# A minibinder for a TlpA family disulfide reductase

The target is a TlpA family protein disulfide reductase from Membranihabitans, and the sequence used may represent only one domain.

Target sequence: MNWLLKDINTRFCWEMLHKTLYILLILGLGLFDGNSQSPDNFKGVIQFADVEDLIESSSDTLLINFWATWCAPCIEELPRIDSFAMNHPDVKIVLISLDFENQLASKLIPFMESTELSHDVYLLSDPDVNTWIPKVAEQWSGAIPASLVLTRGERFFYEGLFTTIEEIENFTKTGKI

Starting binder, 63 residues: MSANPEDEPDDDDGAYIIAGSLPTVDPEELLEAFMEQFGIEDESDVIVYYDSKGRLRMRRRRR

This is the structural model for those sequences.
Amino acid sequence: MNWLLKDINTRFCWEMLHKTLYILLILGLGLFDGNSQSPDNFKGVIQFADVEDLIESSSDTLLINFWATWCAPCIEELPRIDSFAMNHPDVKIVLISLDFENQLASKLIPFMESTELSHDVYLLSDPDVNTWIPKVAEQWSGAIPASLVLTRGERFFYEGLFTTIEEIENFTKTGKI
Amino acid sequence: MSANPEDEPDDDDGAYIIAGSLPTVDPEELLEAFMEQFGIEDESDVIVYYDSKGRLRMRRRRR
Repeated sequence: MNWLLKDINTRFCWEMLHKTLYILLILGLGLFDGNSQSPDNFKGVIQFADVEDLIESSSDTLLINFWATWCAPCIEELPRIDSFAMNHPDVKIVLISLDFENQLASKLIPFMESTELSHDVYLLSDPDVNTWIPKVAEQWSGAIPASLVLTRGERFFYEGLFTTIEEIENFTKTGKI
Repeated sequence: MSANPEDEPDDDDGAYIIAGSLPTVDPEELLEAFMEQFGIEDESDVIVYYDSKGRLRMRRRRR
């Protein structure tokens, strides 16, 4: 009598365990499916031709900032760029990450989620750097942070850190810090 | 005529520069990611240095 009840309870428990594991797997998949694999403002992995397309398609002032998660001064200036953008809705901000493509899931996406970046972010993965870096600006050493502004038919470039919001304002208006 | 279509400049001919400030990650970890990204198999083909502003720089050695 007791071993039969014990045997039935063991089989029932095993079946309940499988159902529970299956439900947890489905719920886990459903929960992760509800979470985007990347933030909505991550616009994709691009090549330099896509940067040229962004520039050509923009009718407003466009501020392109080149950065990476491994670049401490890049990260330091992001709050200043964000504060600038809040007061200048006429300026489109595009953040172009130079993180390596194999760091997209492990570095870039987690960074964007943890810092709540709201601007459009692209990962530029174009190995032809000796060709495209000079196309951004002849004087660019390839160092980041660096910024490119397209405004009123003019093109300004700055290699360096924005230390104040006023520097960003001056740069977008005159190309000078 | 000895014009050769393969004579166009190799993308390795110039300095290939990845620049950053002091990294938020281990420089060796960043070097491994750099080599994988650019298909560099031999570490001796990568020049790694700090520039005069203390920024970590990596580039492929010129041919």

The site comprised the target's Thr69–Pro73 segment, loops around Phe100 and Ala143, and nearby residues such as Asn130 and Glu159. The binder met it with a long loop, its first helix and its second strand. Residues numbered up to 63 below are the binder's, and higher numbers are the target's.

All structures and binding effects here are a model's predictions, presumably reasonable but never measured. Each variant was built on the best design so far, the incumbent, and compared with it.

## The Phe100 face and the Trp70 segment

The first variant, Ala33Gly/Phe34Thr, changed neighbours in the binder's helix. Both had rested against the target's Phe100, and Ala33 also met Gln103. This form was predicted to perform far worse than the starting design, and it could not be placed reliably. Lost nonpolar cover for Phe100 or a less stable helix could each be responsible.

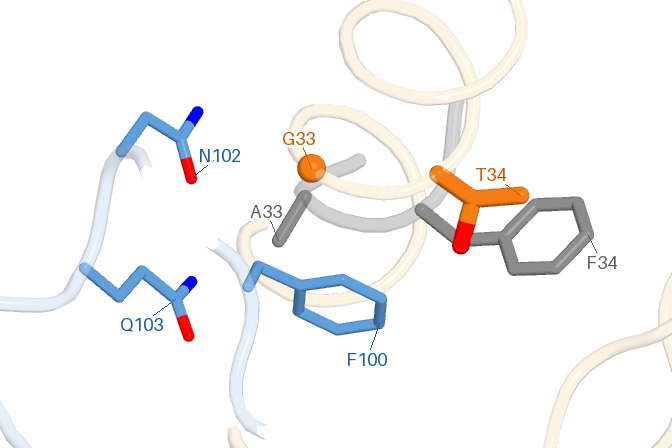
Ala33Gly/Phe34Thr beside target Phe100, Asn102 and Gln103, with old side chains in gray, new ones in orange and target residues in blue. Here and below, any dashes link polar atoms that lie close in one sampled model; some don't hold up in repeat predictions, and the text doesn't count them.

Ser21Ala removed a hydroxyl from a loop residue that only grazed the target from Trp70 to Pro73. The modelled grip tightened, and this variant became the incumbent. Ala21 made no consistent contact itself, but Ile18 reached Phe100 and Leu22 formed a backbone hydrogen bond with Ala72, while Leu30 left Phe100. The benefit probably came from the way the loop settled.

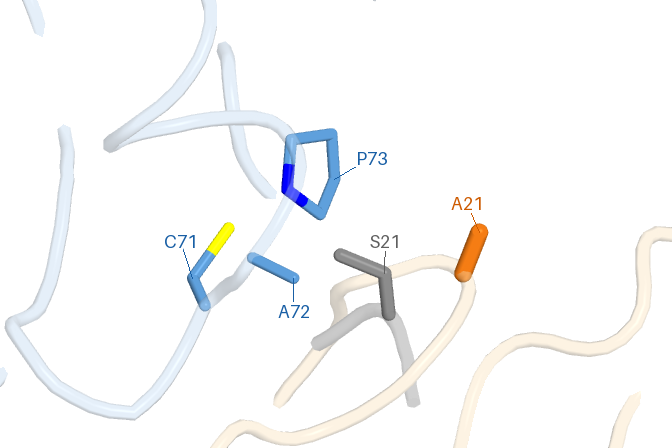
Ser21Ala near target Cys71, Ala72 and Pro73.

## The binder's loop and second strand

Pro23Tyr/Arg57Ile replaced a proline in light contact with Trp70 and an arginine hydrogen-bonded to the backbone of Ser141. The substitutions greatly reduced predicted affinity, and no dependable binding mode emerged. Losing proline may have freed the loop, and isoleucine may have been too short to reach Ser141, but the effects could not be separated.

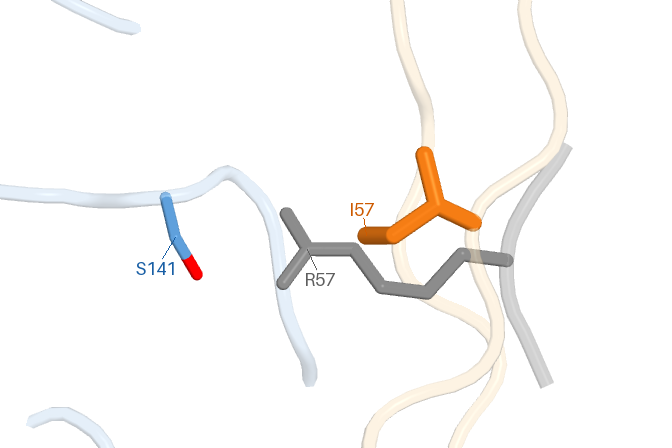
Arg57Ile near target Ser141, with the variant laid onto the earlier design's pose.

In Ile18Met/Leu22Gln, the old isoleucine had lain against Trp70 and Phe100, and the leucine had bonded to Ala72 through its backbone. This form performed better in the prediction and was carried forward. Met18 now touched Ala143, Gln22 kept the backbone bond, and Gln37 lost a hydrogen bond to Ser125. Flexible methionine may have fitted more easily, or glutamine may have suited a partly exposed position.

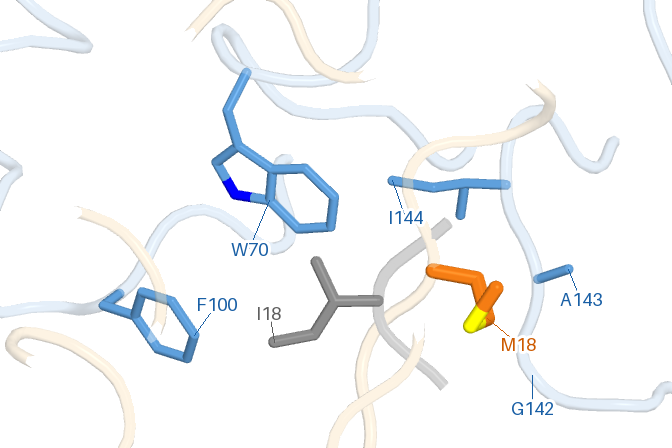
Ile18Met among target Trp70, Phe100, Gly142, Ala143 and Ile144.

Met18Ser/Val25Thr put hydroxyl groups in place of the methionine against Ala143 and a valine that brushed Trp70. The computed grip loosened greatly. Ser18 only skimmed Trp70, and Thr25 made faint contact with Trp70 and Lys107. Thr24 lost a hydrogen bond to the Trp70 backbone, although Gln37 regained Ser125. The loop probably needed nonpolar bulk at one or both positions.

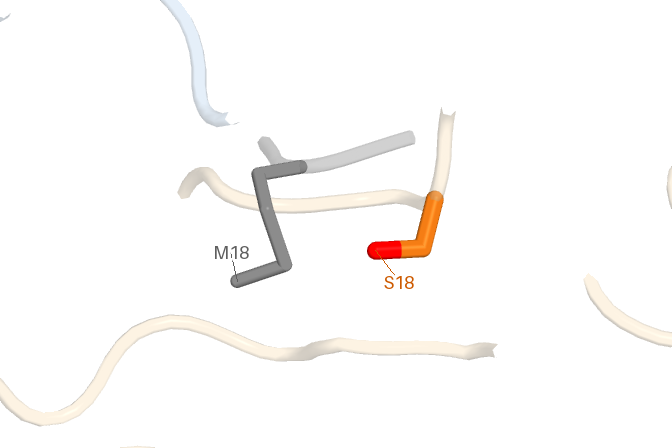
Met18Ser, with the old binder laid onto the new pose.

Thr24Gln/Arg57Trp altered both flanks of this region. Thr24 had hydrogen-bonded to the backbones of Thr69 and Trp70 while touching Trp70 and Ala72, and Arg57 had hydrogen-bonded to Ser141. The pair enhanced predicted affinity and became the incumbent.

Gln24 kept most of the threonine's contacts, and Trp57 lay across Ser141, Gly142 and Ala143. Ala21 gained Ile144 and Gln22 gained Pro73, while Ala19 left Trp70. A broad indole ring plausibly suited a stretch of such small target residues, though neither mutation was tested alone.

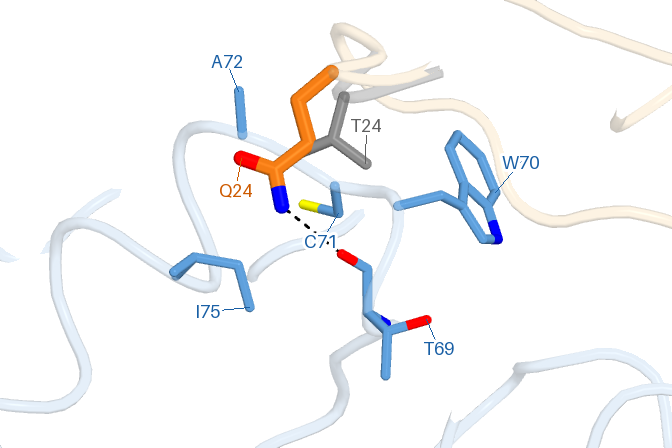
Thr24Gln beside target Thr69, Trp70, Cys71, Ala72 and Ile75.

## The loop along Ala72 and Ile144

Gln22Glu/Pro23His changed the glutamine that bonded to Ala72 and touched Pro73, along with the proline now resting on Trp70. This form was expected to perform far worse than the incumbent. Glu22 had no lasting contact, and His23 only grazed Ala72. Ala19 left Ile144 and Gly20 lost its backbone bonds to Gly142 and Ile144, although Leu30 regained Phe100. The new charge or the missing proline apparently disturbed the loop beyond the mutated positions.

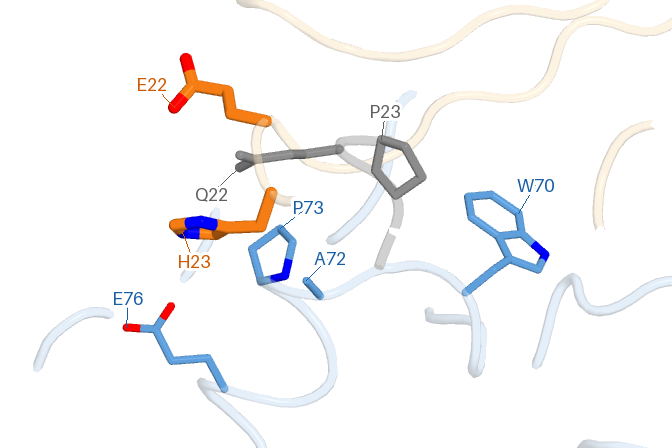
Gln22Glu/Pro23His near target Trp70, Ala72, Pro73 and Glu76.

Gly20Arg/Leu56Met replaced that backbone-bonded glycine and a strand leucine with no regular target contact. The predicted grip loosened sharply, and the binder shifted. Arg20 took up the Ala72 bond and Pro73 contact, while Gln22 bonded to Trp70 instead. Ala21 lost Trp70, Cys71 and Ile144, though Ala19 reached Cys71 and Tyr16 reached Val129. With Met56 still away from the target, the likelier cause was that arginine could not fit the glycine's place, so the loop slipped out of register.

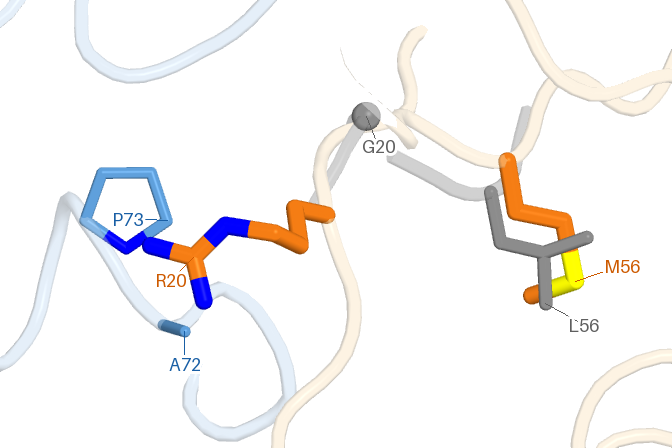
Gly20Arg/Leu56Met with target Ala72 and Pro73, the old binder laid onto the new pose.

## The helix and strand contacts

Gln37Ala/Trp57Asn shortened two side chains. Gln37 had touched Phe100 and Asn102 and hydrogen-bonded to the backbones of Glu101 and Asn102, while Trp57 had covered Ser141 to Ala143. The substitutions greatly reduced predicted affinity and left the binder's placement uncertain. Removing contact surface from both regions at once was a plausible cause.

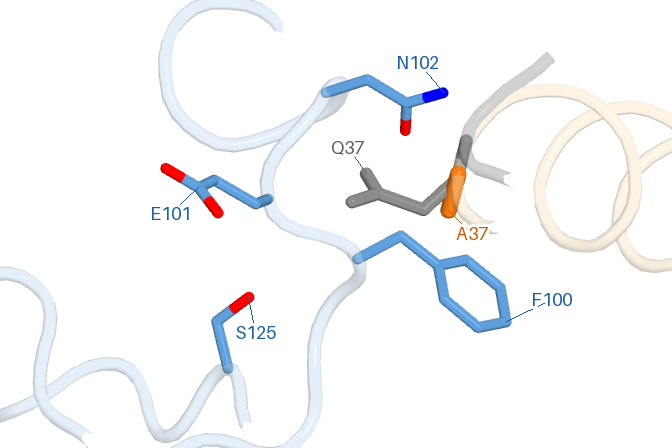
Gln37Ala near target Phe100, Glu101, Asn102 and Ser125.

Ile17Leu/Ala33Val changed a loop residue that brushed Val129 and the helix alanine, which sat against Phe100 and Gln103 with a backbone hydrogen bond to Asn102. This form performed far worse in the model, with no trustworthy pose. Branched valine may have crowded a close-fitting spot or strained the helix, though Leu17 could also have contributed.

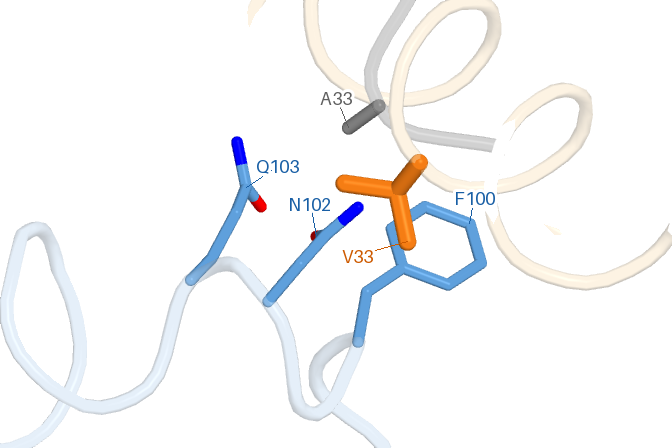
Ala33Val beside target Phe100, Asn102 and Gln103, with the variant laid onto the earlier design's pose.

Ile17Met/Arg55Glu changed the same lightly engaged isoleucine and an arginine that touched Ala143 and formed a salt bridge with Glu159. The predicted grip loosened greatly, and the model settled on no convincing complex. Repulsion between Glu55 and the target's Glu159 was a natural explanation, but Met17 was not tested separately.

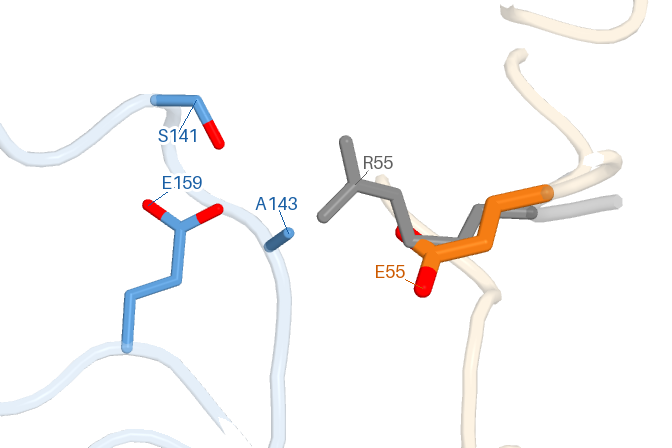
Arg55Glu near target Ser141, Ala143 and Glu159, with the variant laid onto the earlier design's pose.

Gln37Met exchanged the amide bonded to the Glu101 and Asn102 backbones for a nonpolar chain of similar length. The substitution was about neutral for predicted affinity, so the incumbent stayed. Met37 lay against Phe100, Glu101 and Asn102, and Ile17 gained firmer contact with Val129. Packing apparently made up for the missing hydrogen bonds.

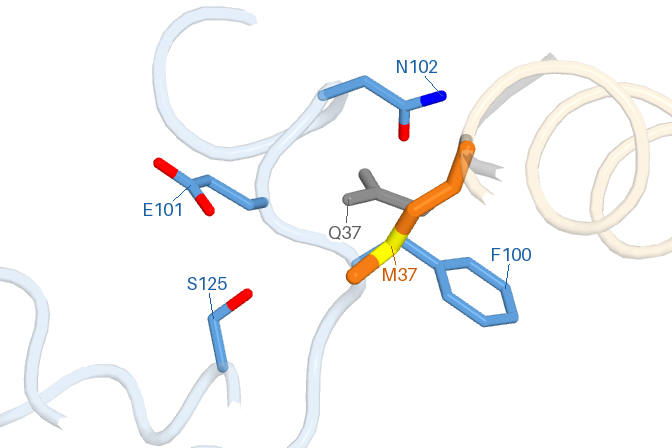
Gln37Met near target Phe100, Glu101, Asn102 and Ser125.

## Loop side chains and the helix beside them

Ala19Ile enlarged a loop residue that nestled against Leu98 and Ile144. This form was predicted to perform worse than the incumbent. Ile19 kept those partners and added Ile133, Gly142 and Ala143, while Phe38 gained Pro127. The longer contact list did not explain the decline, though the branched side chain may have strained the loop's fit.

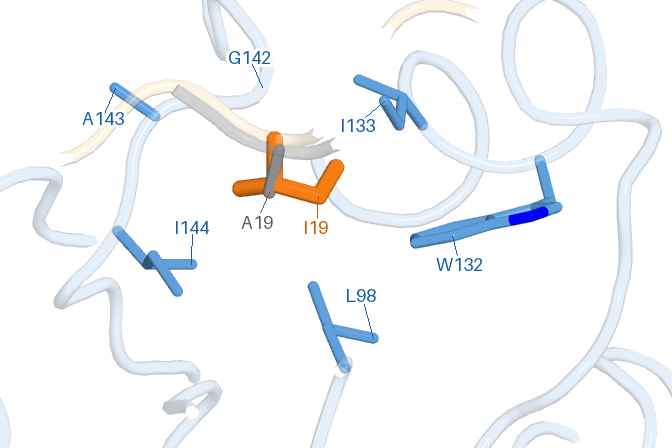
Ala19Ile among target Leu98, Trp132, Ile133, Gly142, Ala143 and Ile144.

Gln22Ser/Glu29Asp shortened the glutamine at Ala72 and Pro73 and a helix glutamate that formed a salt bridge with Lys107. The modelled grip loosened greatly. Ser22 bonded to the backbone of Trp70 instead, and Asp29 hydrogen-bonded to Gln103. Ala19 left Ile144, and Gly20 lost its bonds to Gly142 and Ile144. New contacts from Glu36 to Asn102 and Phe38 to Pro127 evidently could not offset the displaced loop and lost salt bridge.

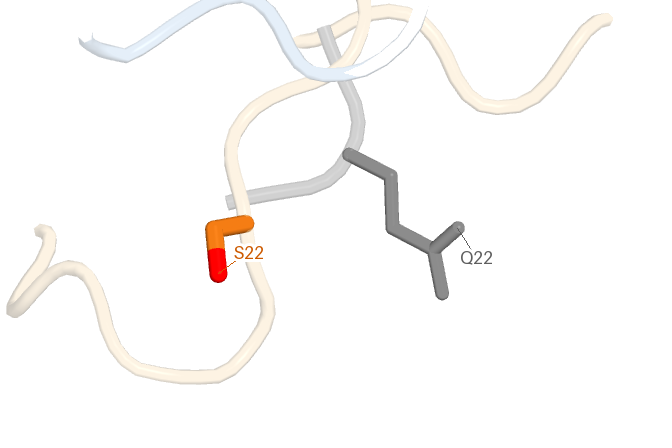
Gln22Ser, with the old binder laid onto the new pose.

Ala15Glu/Pro23Asp introduced acids at an alanine that skimmed Asn130 and the proline on Trp70. The substitutions greatly reduced predicted affinity, and no reliable pose was found. Like the earlier replacements of Pro23, this one may have cost the loop its rigidity, but each came with a second mutation.

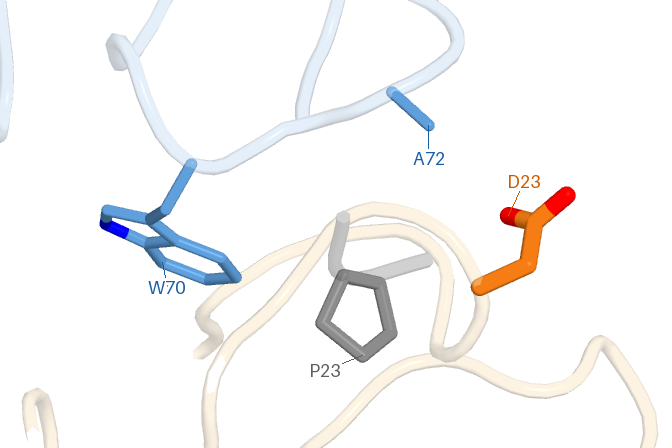
Pro23Asp near target Trp70 and Ala72, with the variant laid onto the earlier design's pose.

Ala15Asn/Gln37Met again changed the alanine near Asn130, together with the glutamine bonded to Glu101 and Asn102. This form performed far worse in the prediction. Asn15 still only skimmed Asn130, and Met37 retained just Phe100. Since Gln37Met alone had been about neutral, the loss pointed to Asn15 or the combination. The faint contact at position 15 did not explain it.

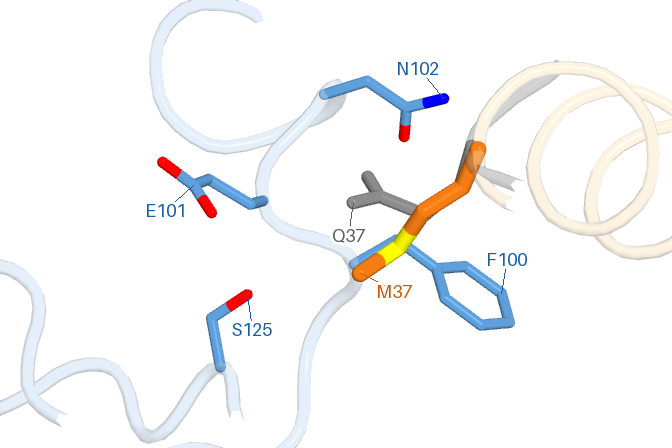
Gln37Met near target Phe100, Glu101, Asn102 and Ser125.

Ala33Arg/Arg55Leu replaced the alanine against Phe100 and Gln103 and the arginine paired with Glu159. The expected grip loosened greatly, and the binder's position became uncertain. Arginine may have been too large for the helix's close approach, and leucine could not form the salt bridge. Either might have been enough.

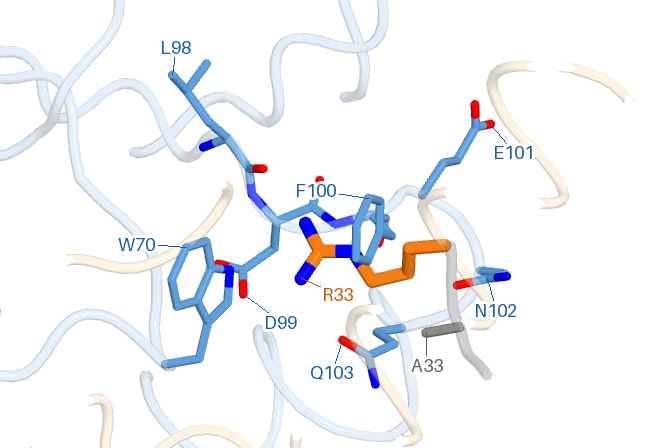
Ala33Arg near target Trp70 and Leu98 to Gln103, with the variant laid onto the earlier design's pose.

## The whole interface

The best design overall was the Thr24Gln/Arg57Trp variant, which carried Ile18Met/Ser21Ala/Leu22Gln/Thr24Gln/Arg57Trp relative to the start. It was predicted to bind far better than the starting design, with a confidently modelled interface.

Final binder: MSANPEDEPDDDDGAYIMAGAQPQVDPEELLEAFMEQFGIEDESDVIVYYDSKGRLWMRRRRR

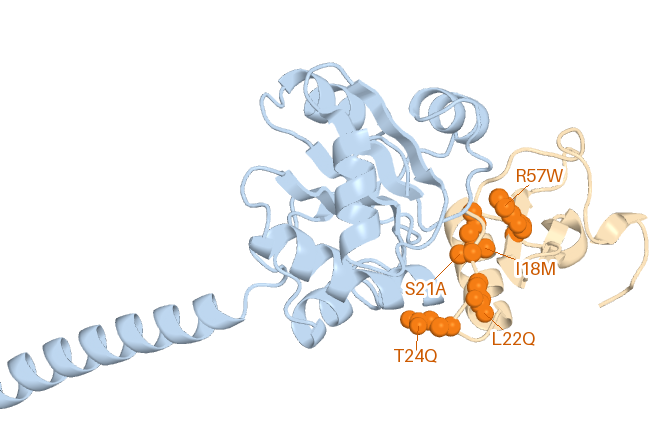
The whole final complex, with the target in pale blue, the binder in pale orange and side chains that differ from the start as orange spheres.

The predictions favored a loop held to the target by backbone hydrogen bonds, from binder Gly20 to Gly142 and Ile144, Gln22 to Ala72, and Gln24 to Trp70. That loop did best with glycine at 20, alanine at 19 and 21, uncharged glutamine at 22 and 24, and proline at 23. Nonpolar side chains covered the target's aromatic rings: Met18, Val25 and Leu30 met Trp70, while Met18, Ala33, Phe34 and Phe38 met Phe100.

Around this core, the predictions favored a long side chain at 37, either glutamine or methionine, and tryptophan at 57 over Ser141 to Ala143. Arg55 supplied a positive charge for the target's Glu159, and Glu29 a negative one for Lys107.

The changes to avoid, by the same predictions, were extra bulk at 19, 20 or 33, small polar residues in the nonpolar contacts, acids at 15, 22 or 23, and loss of either salt bridge. Even the lightly engaged Ala15 and Ile17 were never replaced without a predicted loss. Most of these preferences came from paired mutations and remain inferences, as only Ser21Ala, Gln37Met and Ala19Ile were tested alone.